Researcher: The target is an S-type pyocin domain-containing protein from bacteria, with this sequence: MLSSPYGETNAKGKYSGRDYNSDKAGGPIQDLDWKTATIDREGVDKVKLHTGRFGESAENVVMIDRLEKILKGELQPTDTDKRFYTHEIRELERYRAVGVLDGVSPDDDGVTWNNTHTATLEDYKLSSDRSLLYTPEALKAGDE

The starting binder is an antibody Fv, with these heavy and light chains: VH: QVQLVESGPGRVKPSQTLSLTCTVSGDKSGSKMVEYNWIRQPAGKELEWIGRISSSGSTKYNPSLKSRVTISVDRSKNEFSLTLNSVTAADTAVYFCGRFGIPDYREYWGQGTLVTVSS VL: AIQMTQSPSTLSASVGDRVTITCRASQDVQNFLAWYQQKPGKAPKLLIYDVSELQSGVPTRFSGSGSGTEFTLTISSLQPDDFASYYCQQRFDGITFGRGTKVEIK

Structure prediction before any mutation:
């Protein structure tokens, strides 16, 4: 076990390059495919539930607005929309698997987030590049 | 827009206590998963991290300063503070406060306040 | 404490030059390595986090690379706005800054 700002780590993400604790990530790495995502109301509600635990985020507001437009047929999903959607839902599943109640943000200096976020990137074979999960407009909105 | 402002006396006598407050405004995240930092910079020298406090009150300090430093947060006032005991001339520096976010990786810094330690 | 050895201390360059600044950590800092720009009288500005991730709003001429203990900041084509001091920072165990590199006009 190596020390880090996110507590002890025992693994390095093959695709993300991030160090994390695989024993506290909500289960083993899966082989998932974001390309097959179908964006529906149930999934968008899960995205809102999970993103909401972190407080207000301009990036997430933009991405969630995009998902709502996709549900209405006013916007076609891009690869970025599918990656964001599947990532947030999968990370929620991992939060639940480590015993975090819905809507709760653990008071652990980001330990749970780091472990589940990293494992979720690995589930989908994604790097830590934020542009994989956020459109340029979403990232710009976060700059205020 | 998030803004940080350092406040406190500009001059402290040797052996006394330096106290600074950082006021945070415009932060809509509700302080979830953020860290509040103090960093100082003597004139013409490198940046030195003093320590940080998490939104939960967990602290970590620079080992070289740990025996003299206390950082605290008052979420009801949107403030965090620095106390540095037993100052000497070596503690003369510009002091910056910072709010560093996780997972958004956003950093907000104050403009800095000069503190001079002199008789 | 983790020591950060930054070089060079001072660098003279012209607009359009490729500038490289290096930073070595006294131990493995994983991906917890950042680069900052600072102009006189101002707070430091985050340029790059997690070794190579460009902060939003930072021009693409800035890039970071490296792993473990050896890290590099590159400015591909120096611009007038880039004359400043640059600091590496580890955030693996506490925070330690390098001593800085002042980039000056030639």
């Amino acid at each position: 076990m190596l020390s880090s700002p996110y507590g002890e780590t025992n693994a390095k993400g093959k695709y993300s390059g991030r160090d994390y604790n695989s024993d506290k990530a909500g289960g083993p790495i899966q082989d998932l495919d974001w390309k097959t995502a179908t964006i529906d109301r149930e999934g968008v509600d899960k995205v809102k539930l999970h993103t909401g635990r972190f407080g207000e985020s301009a990036e997430n507001v933009v991405m969630i607005d995009r998902l709502e437009k996709i549900l209405k047929g006013e916007l076609q999903p891009t690869d970025t929309d599918k990656r964001f959607y599947t990532h947030e839902i999968r990370e929620l599943e991992r939060y639940r698997a480590v015993g975090v109640l819905d809507g709760v943000s653990p008071d652990d200096d980001g330990v749970t987030w780091n472990n589940t976020h990293t494992a979720t990137l690995e589930d989908y074979k994604l790097s830590s590049d934020r542009s994989l999960l956020y459109t340029p407009e979403a990232l710009k909105a976060g700059d205020e | 827009q998030v803004q940080l402002v350092e406040s406190g006396p500009g001059r402290v006598k040797p052996s006394q206590t330096l106290s600074l407050t950082c006021t945070v405004s415009g932060d809509k995240s509700g302080s979830k998963m953020v860290e509040y930092n103090w960093i100082r910079q003597p004139a013409g020298k490198e940046l030195e991290w003093i320590g940080r406090i998490s939104s939960s009150g967990s602290t970590k300090y620079n080992p070289s300063l740990k025996s003299r430093v206390t950082i605290s947060v008052d979420r009801s006032k949107n403030e965090f503070s620095l106390t540095l005991n037993s100052v000497t001339a070596a503690d003369t520096a510009v002091y910056f406060c910072g709010r560093f976010g996780i997972p958004d990786y956003r950093e907000y810094w104050g403009q800095g306040t000069l503190v001079t330690v002199s008789s | 404490a983790i020591q950060m050895t930054q070089s060079p201390s001072t660098l003279s360059a012209s607009v359009g030059d490729r500038v490289t600044i290096t930073c070595r950590a006294s131990q493995d800092v994983q991906n917890f390595l950042a680069w900052y720009q600072q102009k006189p009288g101002k707070a430091p500005k985050l340029l790059i986090y997690d070794v190579s991730e460009l902060q939003s709003g930072v021009p693409t001429r800035f890039s970071g690379s490296g792993s473990g203990t050896e890290f590099t900041l590159t400015i591909s084509s120096l611009q007038p706005d880039d004359f400043a001091s640059y600091y590496c920072q580890q955030r693996f165990d506490g925070i330690t800054f390098g001593r800085g590199t002042k980039v000056e006009i030639k």

Where does it sit?

Modeller: All structures and outcomes here are computed, so any shift in binding is a prediction rather than a measurement. Numbering is sequential along each chain. The heavy chain covers target F54 and W113 and reaches an acidic loop at D107 and D109. Its CDR-H3 also meets target E59, R130 and D143. The light chain lies across target S3 to Y6, R18, D19 and S128.

Researcher: The first round is heavy R106T. What does the arginine touch?

Modeller: From CDR-H3, it forms salt bridges with target E59 and D143 and hydrogen bonds to the backbone of L139 and G142, though it lies near the positive R130. The variant ranks far worse than its parent, the best design so far. No reliable pose emerges, probably because threonine has neither the reach nor the charge for those partners.

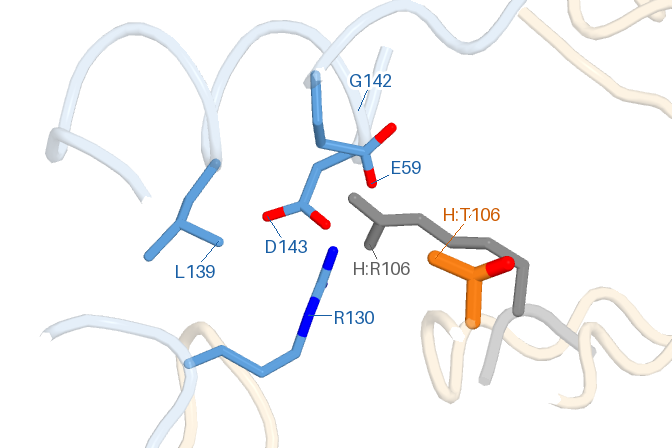
Heavy R106T with target E59, R130, L139, G142 and D143; the old side chain is gray, the new one orange and the target's residues blue. These views use one predicted model apiece and draw its polar contacts as dashes; the discussion ignores those that don't recur across predictions.

Researcher: What about heavy K28R, in CDR-H1?

Modeller: The lysine rests against target E56. Predicted binding is essentially unchanged. Arginine makes the same contact, as one long, positive side chain might when replacing another.

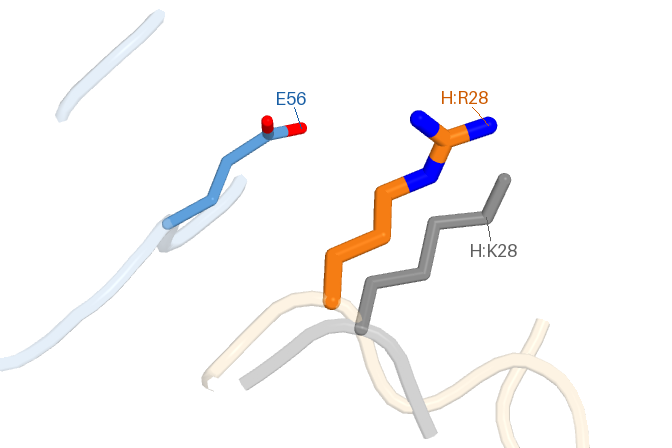
Heavy K28R beside target E56.

Researcher: And heavy S56N?

Modeller: This CDR-H2 serine touches target D107 and hydrogen bonds to it. The design ranks level with the parent. Asparagine keeps the bond, suggesting either small donor will do, although heavy K28 and K32 lose their contacts with target E56 and F54.

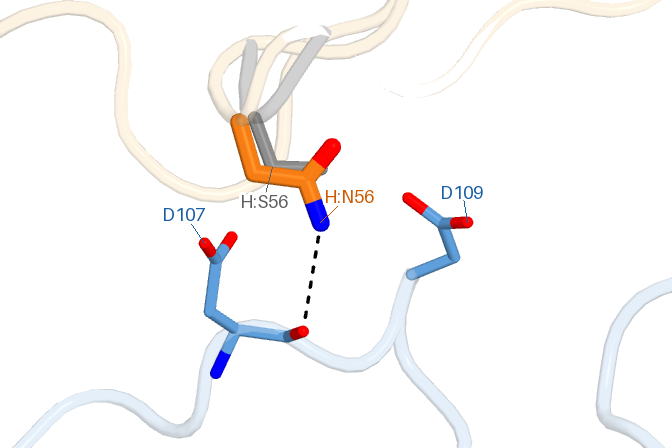
Heavy S56N with target D107 and D109.

Researcher: Suppose heavy K32H, heavy S54L and light F32W come together?

Modeller: Heavy K32 lies against target F54, heavy S54 hydrogen bonds to D109, and light F32 covers S4, P5 and Y6. By the model, the combination is far less likely to bind. It has no dependable pose. Leucine cannot supply serine's hydrogen bond, and tryptophan may crowd its site, but no single change can be blamed.

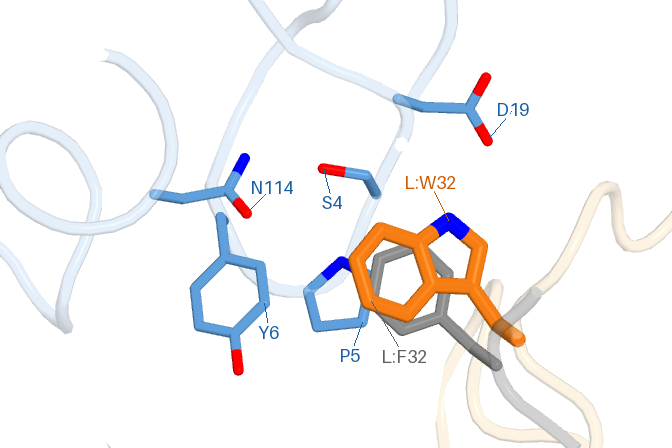
Light F32W with target S4, P5, Y6, D19 and N114.

Researcher: How does light Q30I fare?

Modeller: The glutamine, in CDR-L1, leans on target D19. The modelled interface deteriorates. Isoleucine only grazes target K12 and D19, perhaps because its branch near the backbone fits poorly. Heavy S56 also switches its hydrogen bond from target D107 to D109.

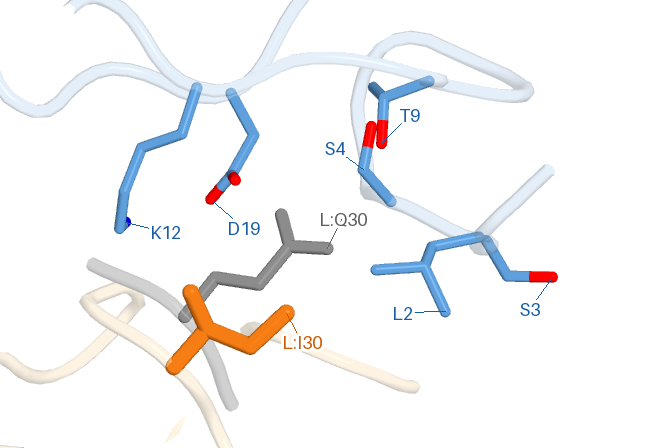
Light Q30I with target L2, S3, S4, T9, K12 and D19.

Researcher: What happens with light E53D?

Modeller: This CDR-L2 glutamate touches and hydrogen bonds to target S128, with its charge close to that of D129. The variant is predicted to bind more tightly and becomes the parent. Aspartate keeps both interactions with S128, and its shorter reach may spare it repulsion from D129. Here too, heavy S56 trades target D107 for D109.

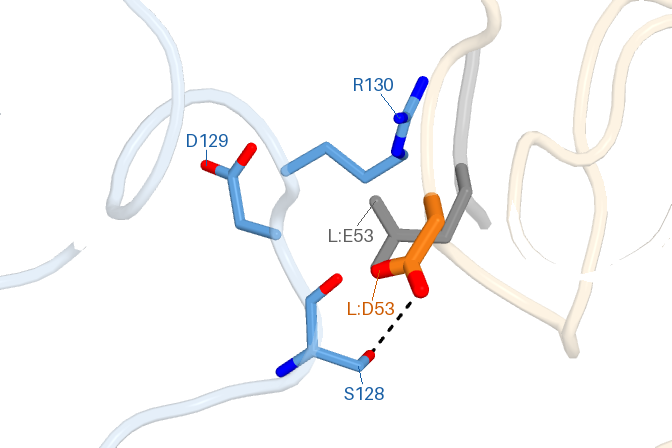
Light E53D with target S128, D129 and R130.

Researcher: Next is heavy Y105H, in CDR-H3.

Modeller: The tyrosine hydrogen bonds to target R18 and sits against W113. The ranking hardly moves. Histidine merely brushes target W113 and R130, while heavy I102 gains contact with D109, and light N31 swaps a bond to G17 for one to D19. The tyrosine's contacts seem replaceable.

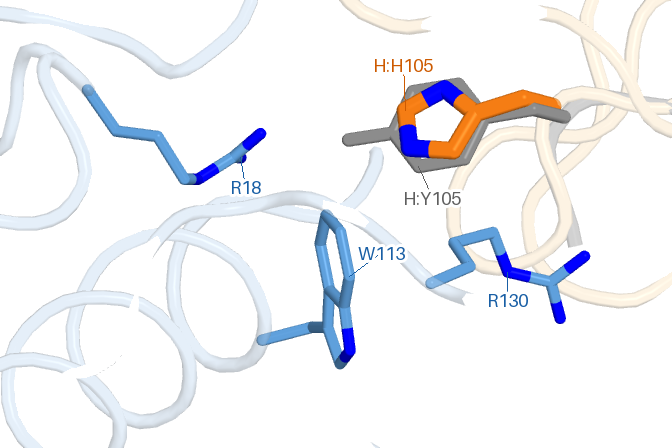
Heavy Y105H with target R18, W113 and R130.

Researcher: And light F32R?

Modeller: The CDR-L1 phenylalanine lies over target S4, P5 and Y6. Binding is predicted to be much weaker. The model finds no convincing pose, plausibly because a long, charged side chain is hard to accommodate against that uncharged stretch.

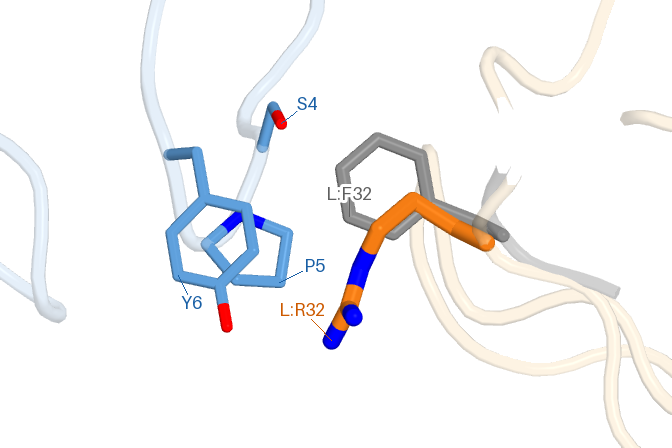
Light F32R with target S4, P5 and Y6.

Researcher: What does heavy P103F do?

Modeller: The proline, in CDR-H3, contacts target W113. The modelled interface is about as good as before. Phenylalanine reaches both F54 and W113, and the heavy I102 backbone gains a bond to target Y6. Losses may offset this: heavy I102 leaves W113, and hydrogen bonds from heavy S56 to D109 and heavy D104 to R130 disappear.

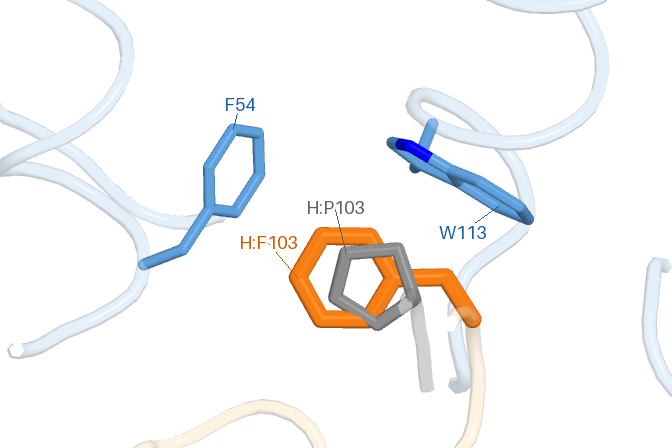
Heavy P103F with target F54 and W113.

Researcher: Now take heavy K28S, heavy S29N and light D53E.

Modeller: Heavy K28 rests on target E56, heavy S29 skims F54 to E56, and light D53 touches and bonds to S128. Together they rank worse. Heavy S28 adds a hydrogen bond to E56, while heavy N29 finds no lasting partner. Light E53 keeps its bond but again lies near target D129. Undoing the earlier gain probably contributes, though the heavy changes may too.

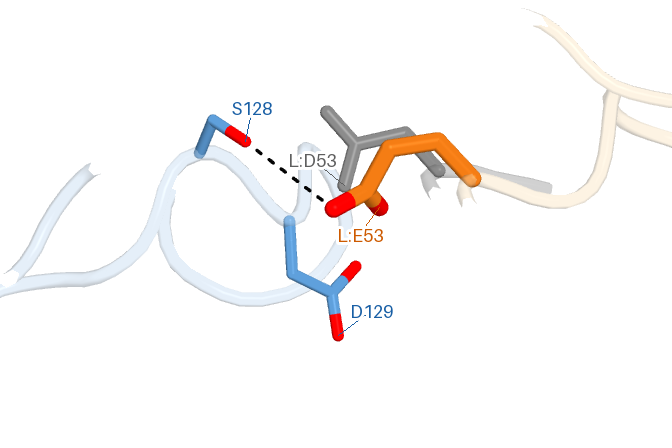
Light D53E with target S128 and D129.

Researcher: What about the framework change light Y49W?

Modeller: The tyrosine lies against target R130. The model makes this variant less likely to bind. Tryptophan still meets R130, but light D53 no longer nestles against S128, so the larger ring may disturb its neighbour.

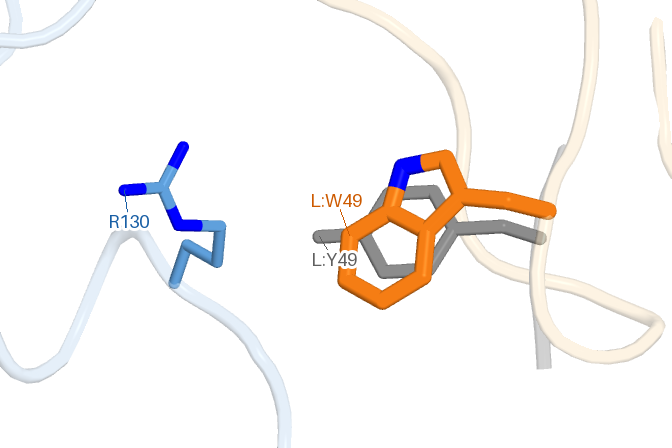
Light Y49W beside target R130.

Researcher: And light D53K?

Modeller: The aspartate contacts target S128 and hydrogen bonds to it. With lysine, predicted binding weakens. It still touches S128 but loses the bond, and heavy S56 regains contact with target D107. Avoiding a like charge near D129 is apparently not enough; the hydrogen bond seems to matter too.

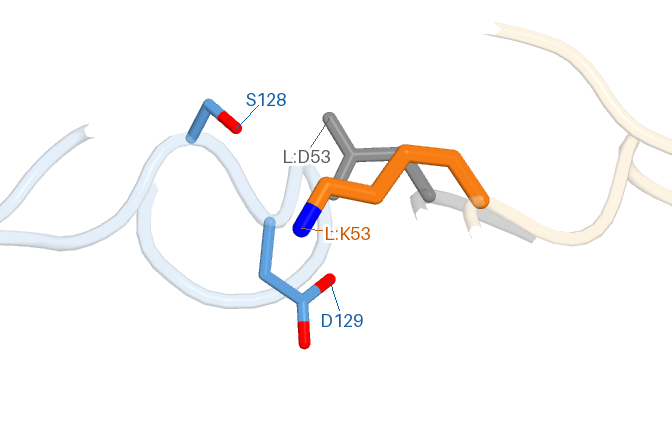
Light D53K with target S128 and D129.

Researcher: How about heavy S56V with light N31L and light D50S?

Modeller: Heavy S56 hydrogen bonds to target D109, light N31 bonds to K12 and the G17 backbone, and light D50 forms a salt bridge with R18. The modelled interface deteriorates sharply. No trustworthy pose remains. The new side chains cannot reproduce that set of polar interactions, a likely cause, though their separate costs are unknown.

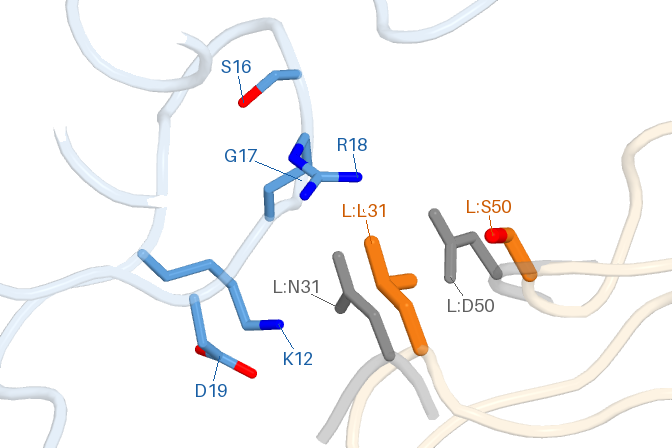
Light N31L and D50S with target K12, S16, G17, R18 and D19.

Researcher: Consider heavy S29F, heavy S55D and light D53E.

Modeller: Heavy S29 lightly touches target F54 to E56, heavy S55 grazes D109, and light D53 sits bonded against S128. This design ranks below the parent. Neither new heavy residue holds a contact, and light E53 keeps only the hydrogen bond. Heavy S54 and S56 lose their bonds to target D109, while heavy D27 and E35 end up near target E56 and D109. Charge repulsion may add to the cost of restoring glutamate.

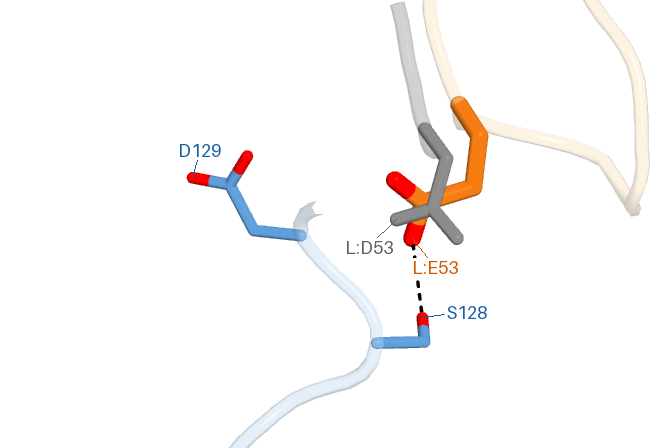
Light D53E alongside target S128 and D129.

Researcher: What comes of heavy E35Q, heavy P103M and light Q30L?

Modeller: Heavy E35, in CDR-H1, has no stable target contact, and heavy P103 touches W113. Light Q30 leans on D19 and, in this parent, hydrogen bonds to T9. The trio is predicted to bind far more tightly, and all are carried forward.

Heavy Q35 bonds to target D109, which heavy S54 and S56 release, with S56 returning to D107. Heavy M103 spans F54 and W113, light L30 meets L2 and D19, and heavy Y105 gains a bond to Y6. Removing a negative charge near D109 and extending nonpolar contact could both help. No change can take the credit alone, especially as phenylalanine at heavy 103 reaches the same rings without benefit.

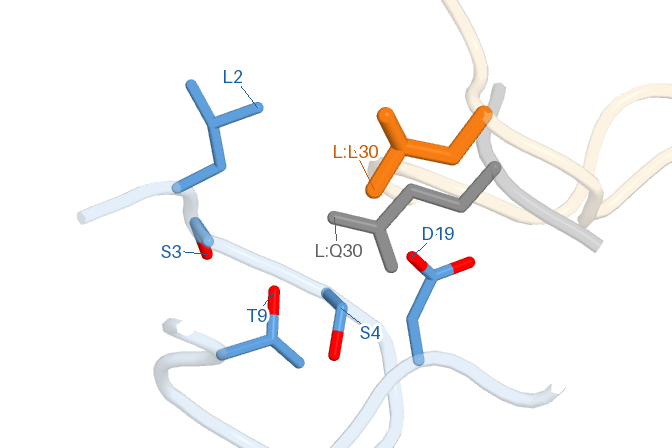
Light Q30L with target L2, S3, S4, T9 and D19.

Researcher: Then heavy G57E, heavy Y105Q and light F32S?

Modeller: Heavy G57, in CDR-H2, has no regular partner. Heavy Y105 bonds to target Y6 and R18, and light F32 covers S4 to Y6 and D19. Predicted binding stays about the same. Heavy E57 contacts nothing consistently, heavy Q105 keeps the Y6 bond, and light S32 just brushes P5. Light R91 now rests on P5, and heavy G30 forms a backbone bond with target E56, perhaps compensating. A ring at light 32 is therefore not essential in this combination.

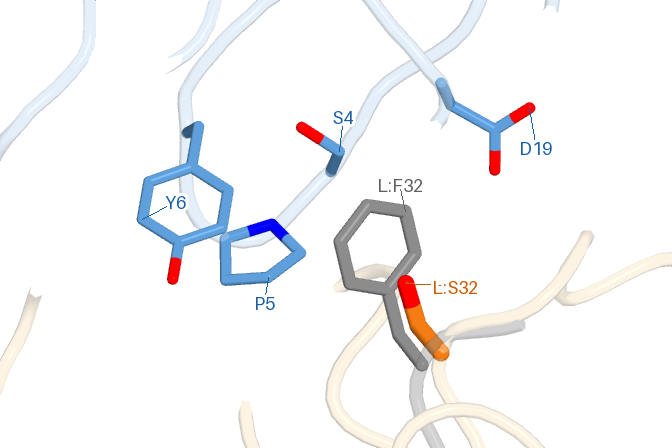
Light F32S with target S4, P5, Y6 and D19.

Researcher: And heavy D104P?

Modeller: This CDR-H3 aspartate sits near the like charge of target E59. The modelled interface improves, and the change is kept. Proline makes only glancing contact with target Y6 and W113, so the gain may come from removing repulsion or stiffening the loop. Heavy I102, K28 and Q1 gain contacts with target Y6, E56 and E144, respectively, while heavy Q35 and Y105 lose their hydrogen bonds.

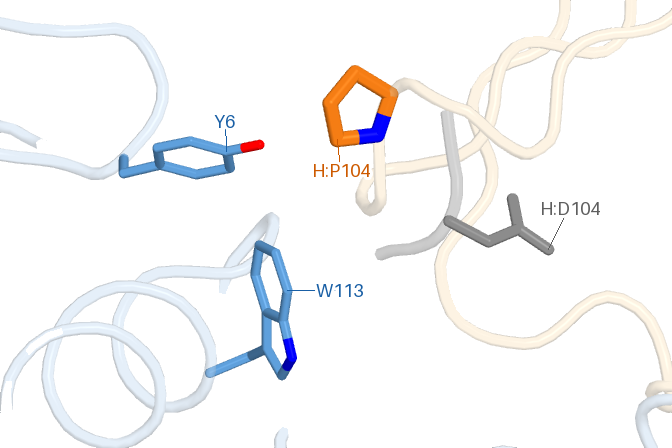
Heavy D104P with target Y6 and W113, the old binder laid onto the new pose.

Researcher: Which design is best overall?

Modeller: The one carrying heavy E35Q, P103M and D104P with light Q30L and E53D. It ranks far better than the start, and its predicted interface is confident. Its sequence is: VH: QVQLVESGPGRVKPSQTLSLTCTVSGDKSGSKMVQYNWIRQPAGKELEWIGRISSSGSTKYNPSLKSRVTISVDRSKNEFSLTLNSVTAADTAVYFCGRFGIMPYREYWGQGTLVTVSS VL: AIQMTQSPSTLSASVGDRVTITCRASQDVLNFLAWYQQKPGKAPKLLIYDVSDLQSGVPTRFSGSGSGTEFTLTISSLQPDDFASYYCQQRFDGITFGRGTKVEIK

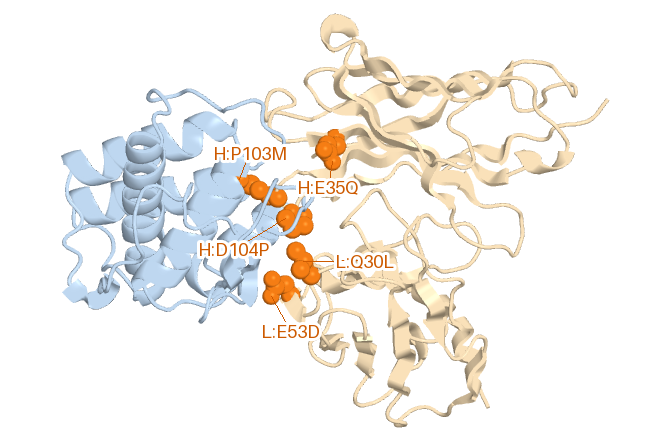
The whole final complex, with the target pale blue, the binder pale orange and side chains that differ from the start as orange spheres.

Researcher: So what does this target want from a binder?

Modeller: The predictions favor a long, positive side chain at heavy 106, paired with target E59, and a short acid at light 53, bonded to S128. In the best design, heavy M33 and M103 cover target F54 and W113, heavy I102 meets Y6, light F32 and F92 cover S3 to Y6, and light L30 rests on D19. Light D50 pairs with target R18, and it and light N31 seem worth keeping, though they change only in a group.

The model also favors dropping the acid at heavy 104 for proline and, less certainly, the one at heavy 35 for glutamine. Heavy 28, 56 and 105 tolerate some polar substitutes. The predictions argue against threonine at heavy 106, arginine at light 32, isoleucine at light 30, tryptophan at light 49, glutamate or lysine at light 53, and stripping several polar contacts at once.